# Fitting a helical minibinder to a chagasin domain

A protein surface of strands and loops poses an awkward chemical problem: it mixes greasy side chains with charges and backbone groups, and a partner that displaces water must compensate the polar atoms it buries. Here that surface belonged to a proteinase inhibitor I42 chagasin domain-containing protein from Mariniradius, and the partner was an 88-residue minibinder. All structures and binding effects were predicted, not measured, and may be mistaken.

Target sequence: MKTLSEPNHGSEQLFQPKEHFKIELTSNPSTGYIWEVTKIDPSMLLMVYEDQIRYTSEKIGLGSLMIFEFEALKSGETDLELIYRRTWDPNSVMNRFYIKIQIQ

Starting binder: QDSEEEFEYYMKELRKNKGKFRRAKKYLPPEYQEILEEFAKENGLDPDDLSDDDFEDFFEYIYENEKEDERKIRNFLLYLKSLLRLFQ

The predicted pose of the binder on its target:
């Protein structure tokens, strides 16, 4: 299963129908910022798992990893975008993760 | 958390604006499109011209058929969540 993260922002990805992939993105929940999926076509991509794994590091304190898993559904081209923003302020966009996906 | 409570919450949110259920037709996974065709046939409906109420009944049909399968019901609830995010 392919896992994407911040270095994959802006990339073009190739999957086959029924293939799964993950997106793992870092967050700091203490600031109120979280990653949200903001652009998806559910006829092309199905989210099959969404989670947040919090961890404590002696070096940096609290952090979290947000995990999103998708299944590619049918042939074609689609986009997937997530935005890192505060839940109470949709205009507080701090970061963006975007990929273009080919399914064939 | 109780999958029935989560389902009812998403259905309530979808009901807030007329036409939201019909908008979901553009965004049906192939598996749910196949179920839609079965649902429409069983109810004497045209799968390409379902009303908002028919589409709501269709989502209830999926829930009732999938609620005993943990993986299927989880995937359906995530699909409904994705629709609500898309329609915000």
């Amino acid at each position: 299963m392919k896992t994407l993260s911040e270095p994959n922002h802006g990339s073009e990805q190739l999957f086959q129908p029924k293939e799964h992939f993950k997106i793992e993105l870092t967050s700091n929940p203490s600031t109120g910022y979280i990653w949200e999926v903001t652009k998806i076509d559910p006829s092309m991509l199905l989210m099959v798992y969404e989670d947040q794994i919090r961890y404590t590091s002696e070096k940096i304190g609290l952090g979290s990893l947000m995990i999103f898993e998708f299944e590619a559904l049918k042939s074609g081209e689609t986009d997937l975008e997530l935005i890192y923003r505060r839940t109470w302020d949709p205009n507080s966009v701090m970061n963006r993760f975007y990929i273009k996906i080919q399914i064939q | 958390q109780d999958s029935e409570e989560e389902f009812e919450y998403y259905m309530k949110e979808l009901r807030k604006n007329k036409g939201k259920f019909r908008r979901a037709k553009k965004y049906l996974p192939p598996e749910y499109q196949e179920i839609l065709e079965e649902f429409a046939k069983e109810n004497g409906l045209d799968p390409d011209d379902l009303s908002d109420d028919d589409f709501e009944d269709f989502f209830e049909y999926i829930y009732e058929n999938e609620k005993e399968d943990e993986r299927k019901i989880r995937n359906f609830l995530l699909y409904l969540k994705s629709l609500l995010r898309l329609f915000q």

Initially, the binder's fifth helix laid Asn75 and Leu78 along the target's Met47–Tyr49 strand, with Tyr79 against Pro42 and Lys81 paired with Glu50. Binder Tyr27 met target Asp41 and Pro42, while binder Pro29 and Pro30 met Leu73. Each step mutated the reference, the best binder so far.

## S82M

Under S82M, predicted affinity went up sharply. Binder Ser82, in helix 5, had only grazed target Pro42 and Met47. Methionine reached Val37, Ile40 and Met47, probably filling nonpolar space that serine left empty. Binder Pro29 and Leu86 also settled against target Pro42. This variant became the reference.

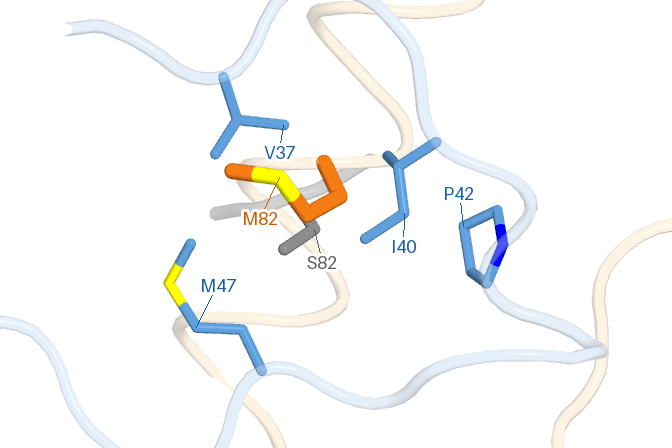
S82M (old side chain gray, new orange) beside target Val37, Ile40, Pro42 and Met47 (blue). Dashes in these pictures mark polar contacts in a single prediction; some don't hold up in repeat predictions, and the text doesn't count them.

## P29I, R74K and L78R

With these mutations, modelled binding dropped. Binder Arg78 kept leucine's contacts and hydrogen-bonded to the target's Val48 backbone, but brought charge to a greasy patch. Ile29 exchanged target Pro42 for Ser43, binder Pro30 lost Leu73, and Lys74 made no lasting contact. No single cause could be separated.

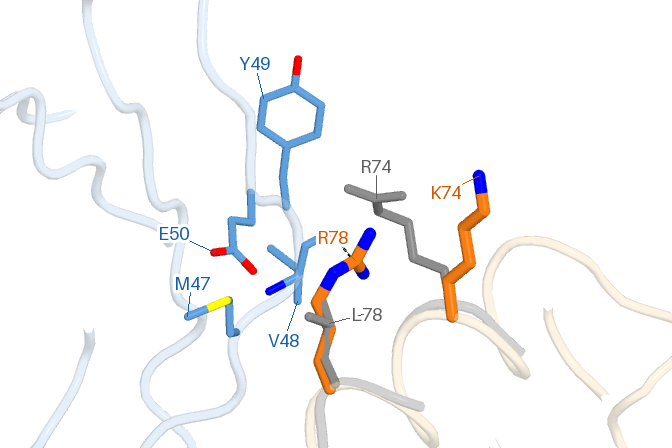
L78R and R74K with target Met47 through Glu50.

## Y27F, P29V and N75D

In simulations, this variant was predicted to bind far less favorably than the reference, and no reliable pose emerged. Binder Tyr27 and Pro29 had rested on target Pro42, and Asn75 on Val48. Removing a hydroxyl, freeing a proline-stiffened loop or placing a carboxylate beside valine could each have contributed.

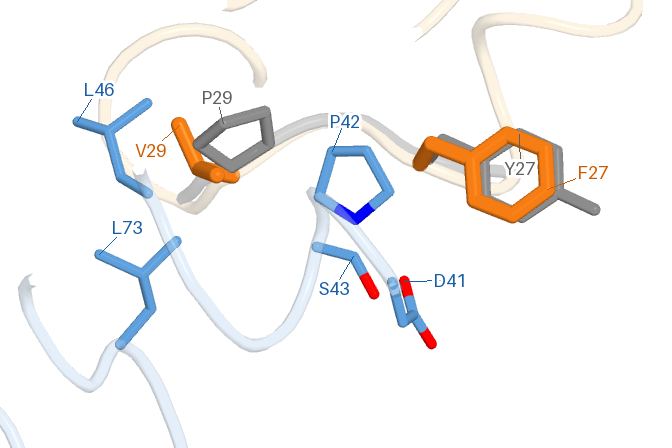
P29V and Y27F, overlaid on the earlier pose, near target Pro42, Ser43 and Leu73.

## K26Y, R74K and L78F

The variant's predicted grip loosened greatly. Binder Lys26 and Arg74 had only brushed target Ser43 and Val48, respectively, whereas Leu78 had lain against Met47 and Val48. The new complex could not be placed with confidence, leaving the effect of either aromatic ring unknown.

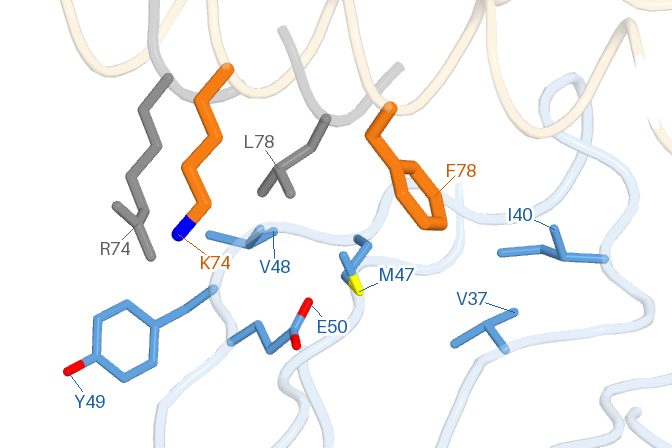
L78F and R74K with target Val37, Ile40 and Met47 through Glu50.

## P29E and M82L

Computed affinity fell far below the reference, with no dependable arrangement of the complex. Glutamate put charge where binder Pro29 had touched the target's nonpolar Pro42 and Leu73. Leucine, shorter and branched, may have lacked Met82's reach toward Val37 and Ile40. Either might have sufficed.

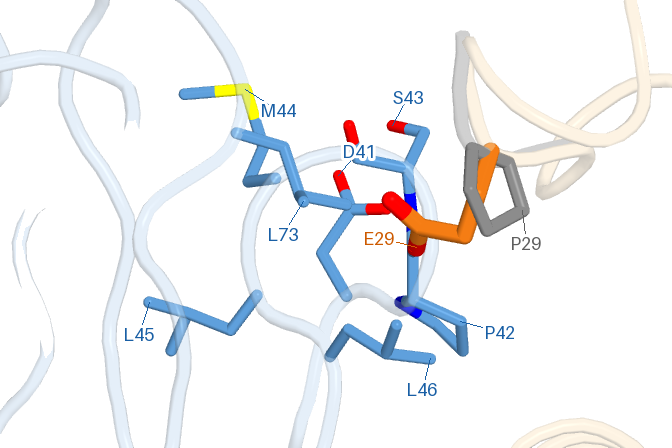
P29E, overlaid on the earlier pose, near target Asp41, Pro42 and Leu73.

## L78Y

Under L78Y, predicted affinity went down steeply. Yet tyrosine extended leucine's contacts to target Tyr49 and Glu50 and hydrogen-bonded to the Glu50 backbone. Meanwhile, binder Pro29 and Leu86 both lost target Pro42. In this setting, the larger ring may have improved its own fit at its neighbors' expense.

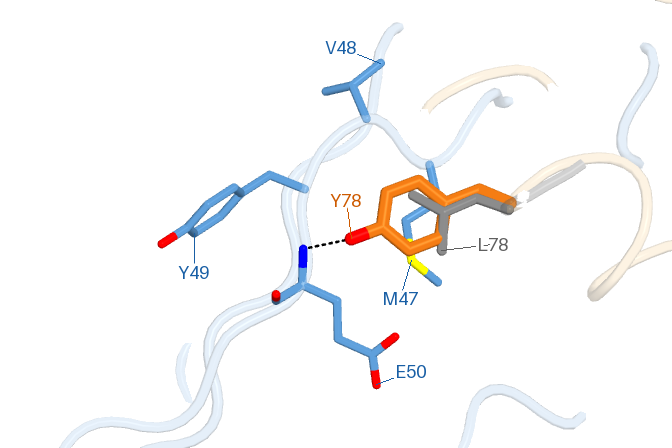
L78Y with target Met47, Val48, Tyr49 and Glu50.

## L78F and L86V

Binding dropped, according to the model. Binder Phe78 covered target Met47 through Glu50 but had no hydroxyl to offer a hydrogen bond. The smaller Val86 kept Pro42 and added Ile40. Binder Tyr27 gained a backbone hydrogen bond with target Ser43, although Pro29 lost Pro42. These mostly broader contacts did not explain the decline.

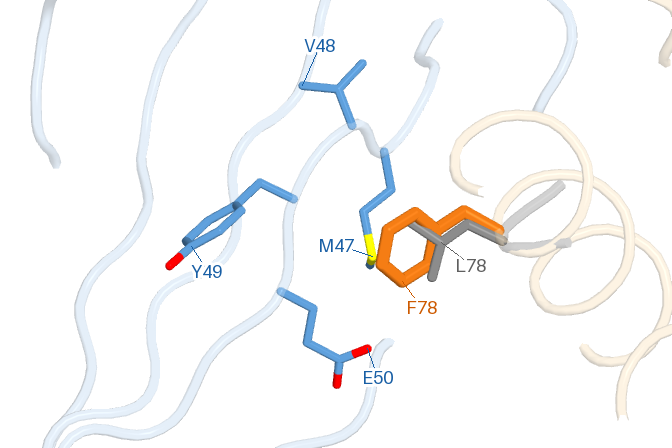
L78F with target Met47 through Glu50.

## R74L and L78M

The variant was computed to bind much less favorably than the reference. Binder Met78 held target Met47 but released Val48, which Asn75 also lost, and Leu74 found no stable partner. Binder Pro30 gained target Lys74 while Pro29 lost Pro42. Helix 5 appeared to have partly let go of the strand.

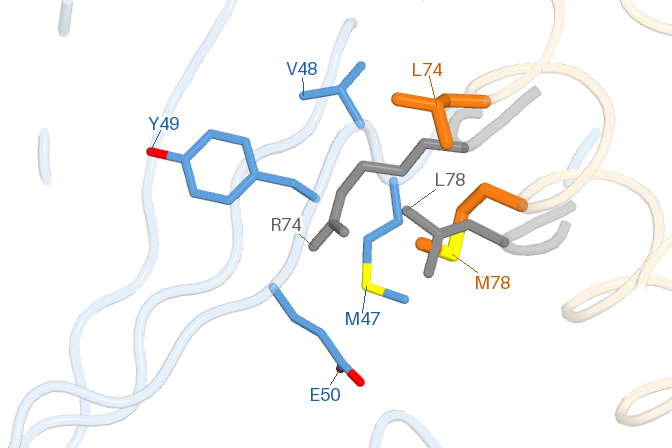
L78M and R74L with target Met47 through Glu50.

## R23K

The modelled grip neither tightened nor loosened appreciably. In binder helix 2, neither arginine nor lysine touched the target consistently, and the positive charge was preserved. Binder Leu78 picked up target Tyr49 without evident benefit, and the reference stood.

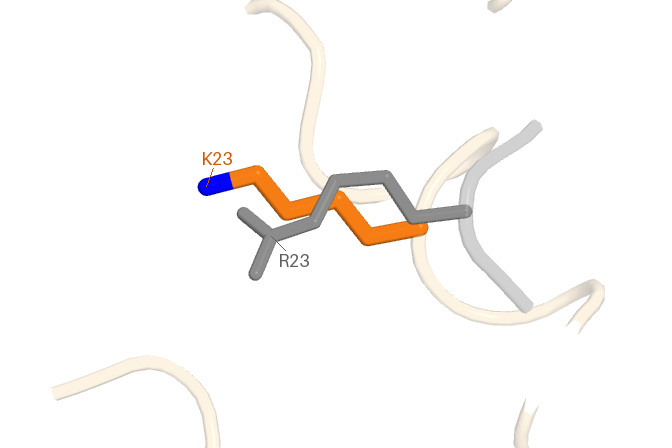
R23K, with no target residue close enough to draw.

## R74E

For R74E, expected affinity fell markedly. Binder Arg74 had only skimmed target Val48, and glutamate made no persistent contact, so packing explained little. Charge reversal near a strand bearing the target's Glu50 may have been repulsive, though no such interaction was identified.

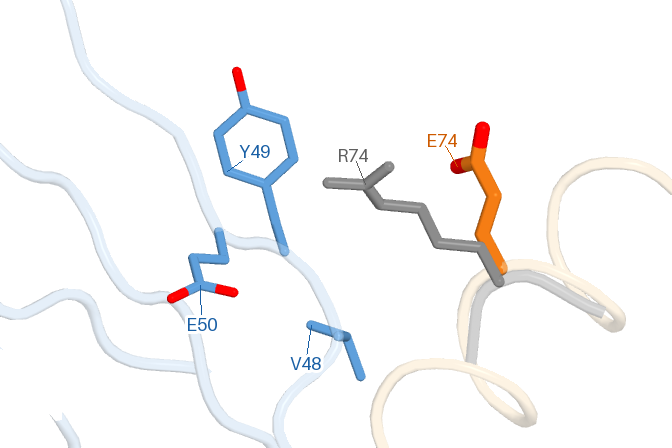
R74E with target Val48, Tyr49 and Glu50.

## P30E, R85F and L86F

Under these mutations, predicted affinity went down heavily, and the binder's placement became uncertain. Binder Pro30 had touched target Leu73, and Leu86 had touched Pro42. Binder Arg85 had formed a salt bridge with target Glu36, though close to the target's own Arg85. A new charge and two bulky rings offered several possible causes.

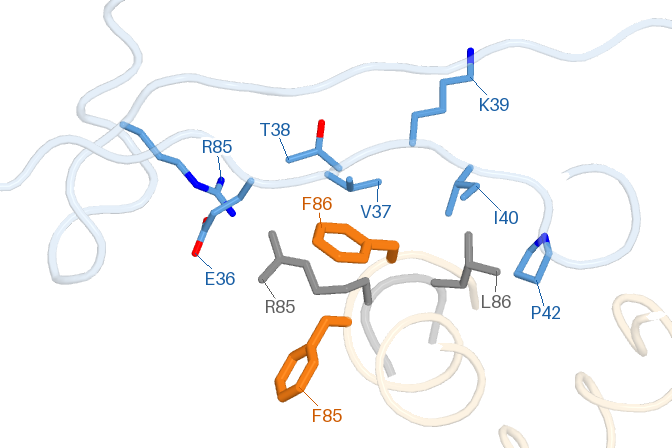
L86F and R85F, overlaid on the earlier pose, near target Glu36, Thr38, Pro42 and Arg85.

## K20N, Q33K and F55M

Modelled binding held about steady. These positions, in binder helices 2, 3 and 4, had no sustained target contact before or after, which probably explained the tolerance. Binder Leu78 again reached target Tyr49, but the mutations were not kept.

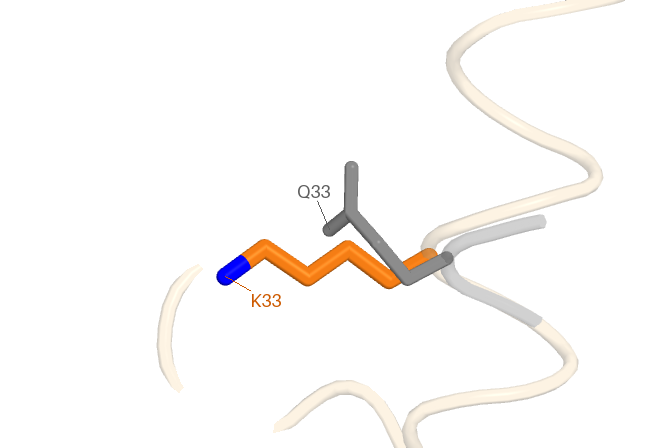
Q33K, with no target residue within drawing range.

## P29S and N75R

This variant was predicted to bind less favorably than the reference. Binder Arg75 retained target Val48 and added a salt bridge to Glu71, but Ser29 only grazed Pro42 and Leu73, where proline had packed. An exposed ion pair, competing with water, may have been too weak to repay that loss.

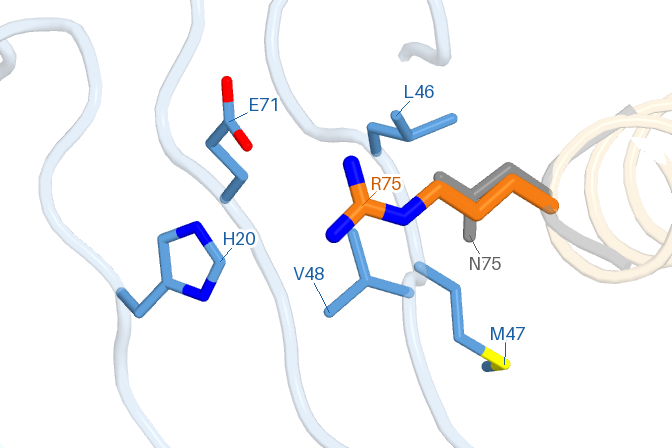
N75R with target Met47, Val48 and Glu71.

## P29L, P30F and L78S

The computed grip loosened drastically, and no trustworthy pose remained. Both binder prolines facing target Leu73 were gone, and serine offered little to cover Met47 and Val48. Lost rigidity and lost nonpolar packing were both plausible causes.

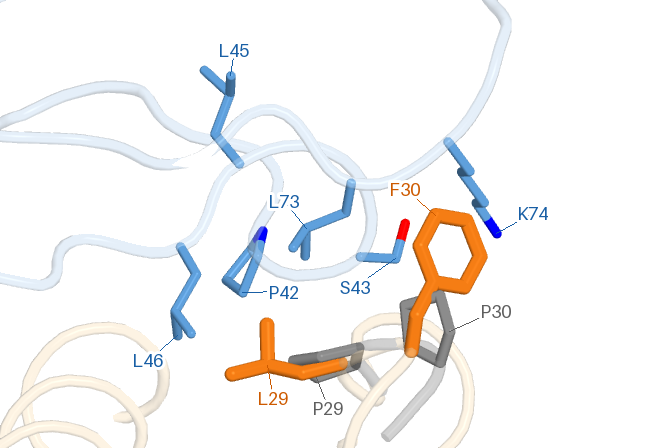
P29L and P30F, overlaid on the earlier pose, near target Pro42, Leu73 and Lys74.

## N75A and R85V

Predicted affinity rose relative to the reference. Binder Ala75 kept the contact with target Val48 using a smaller, helix-favoring side chain. Val85 packed against target Thr38, giving up the Glu36 salt bridge but also the nearby like charge of target Arg85. Binder Leu78 spread onto Tyr49 and Glu50. Neither mutation could be credited alone, and both entered the reference.

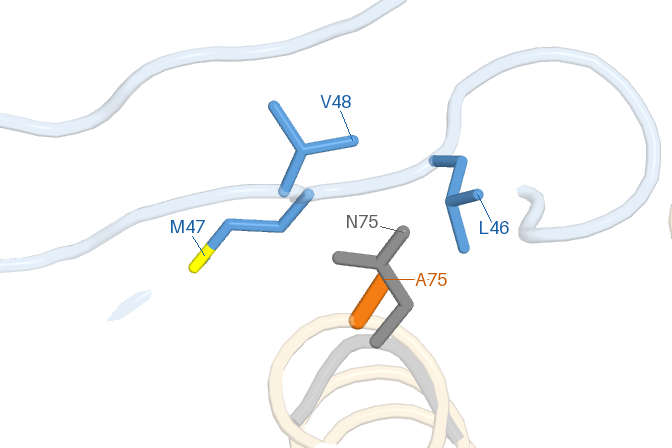
N75A with target Leu46, Met47 and Val48.

## D49N, L78Y and L86V

Under these mutations, predicted affinity went up. Binder Tyr78 kept leucine's span from target Met47 to Glu50 and hydrogen-bonded to the Glu50 backbone. Val86 held target Pro42, which Met82 now also reached. Binder Tyr27 gained a backbone hydrogen bond with Ser43, while Ala75 lost Val48. Binder Asn49, in a loop, stayed clear of the target.

L78Y had fared badly alone, so context mattered: smaller residues at 75, 85 and 86 may have let the helix accommodate the ring. All three mutations were carried forward.

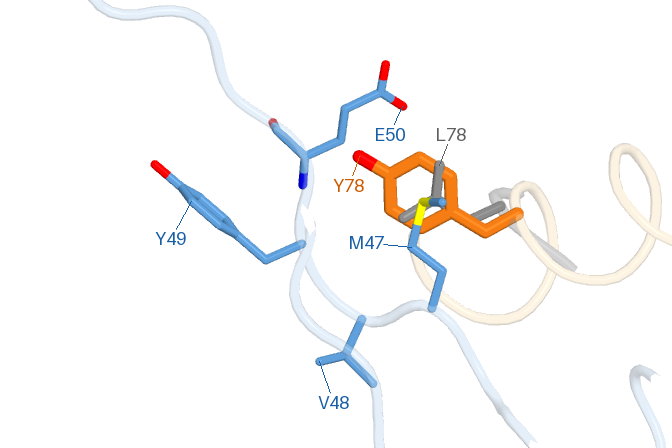
L78Y with target Met47, Val48, Tyr49 and Glu50.

## Y27F, A75V and Y78P

Binding dropped sharply in the model. Binder Pro78 touched only target Met47, forfeiting tyrosine's broad coverage and hydrogen bond; proline also tends to distort helices. Phe27 lost the backbone bond to target Ser43, and Val75's packing on Leu46 did not compensate.

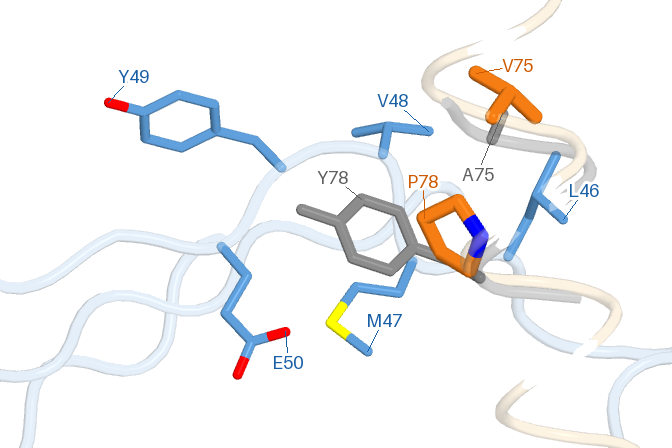
Y78P and A75V with target Leu46 through Glu50.

## What the target favored

The best design combined S82M, N75A, R85V, D49N, L78Y and L86V. It was predicted to bind far better than the starting binder, through a confidently modelled interface.

Best binder: QDSEEEFEYYMKELRKNKGKFRRAKKYLPPEYQEILEEFAKENGLDPDNLSDDDFEDFFEYIYENEKEDERKIRAFLYYLKMLLVVFQ

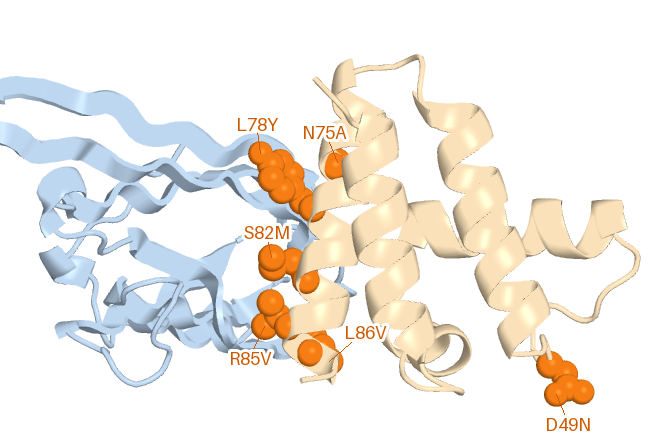
The final complex, with the target pale blue, the binder pale orange and mutated side chains as orange spheres.

The predictions favored a largely nonpolar face on binder helix 5. The clearest preference was for long, flexible methionine at 82, reaching target Val37, Ile40 and Pro42. Tyrosine at 78 covered the target's Met47–Glu50 strand and bonded to its backbone, but was favored only in a design with compact Ala75, Val85 and Val86. Binder Tyr27, Tyr79 and Val86 also gathered around target Pro42, while prolines 29 and 30 rested on Leu73.

The predictions disfavored glutamate at binder position 74. Every variant replacing Tyr27, either of those prolines or Arg74, or putting serine or proline at 78, also fared worse, although nearly all carried several mutations. Extra hydrogen bonds and salt bridges were no guarantee of a predicted gain, and seemed to help only when the surrounding packing survived.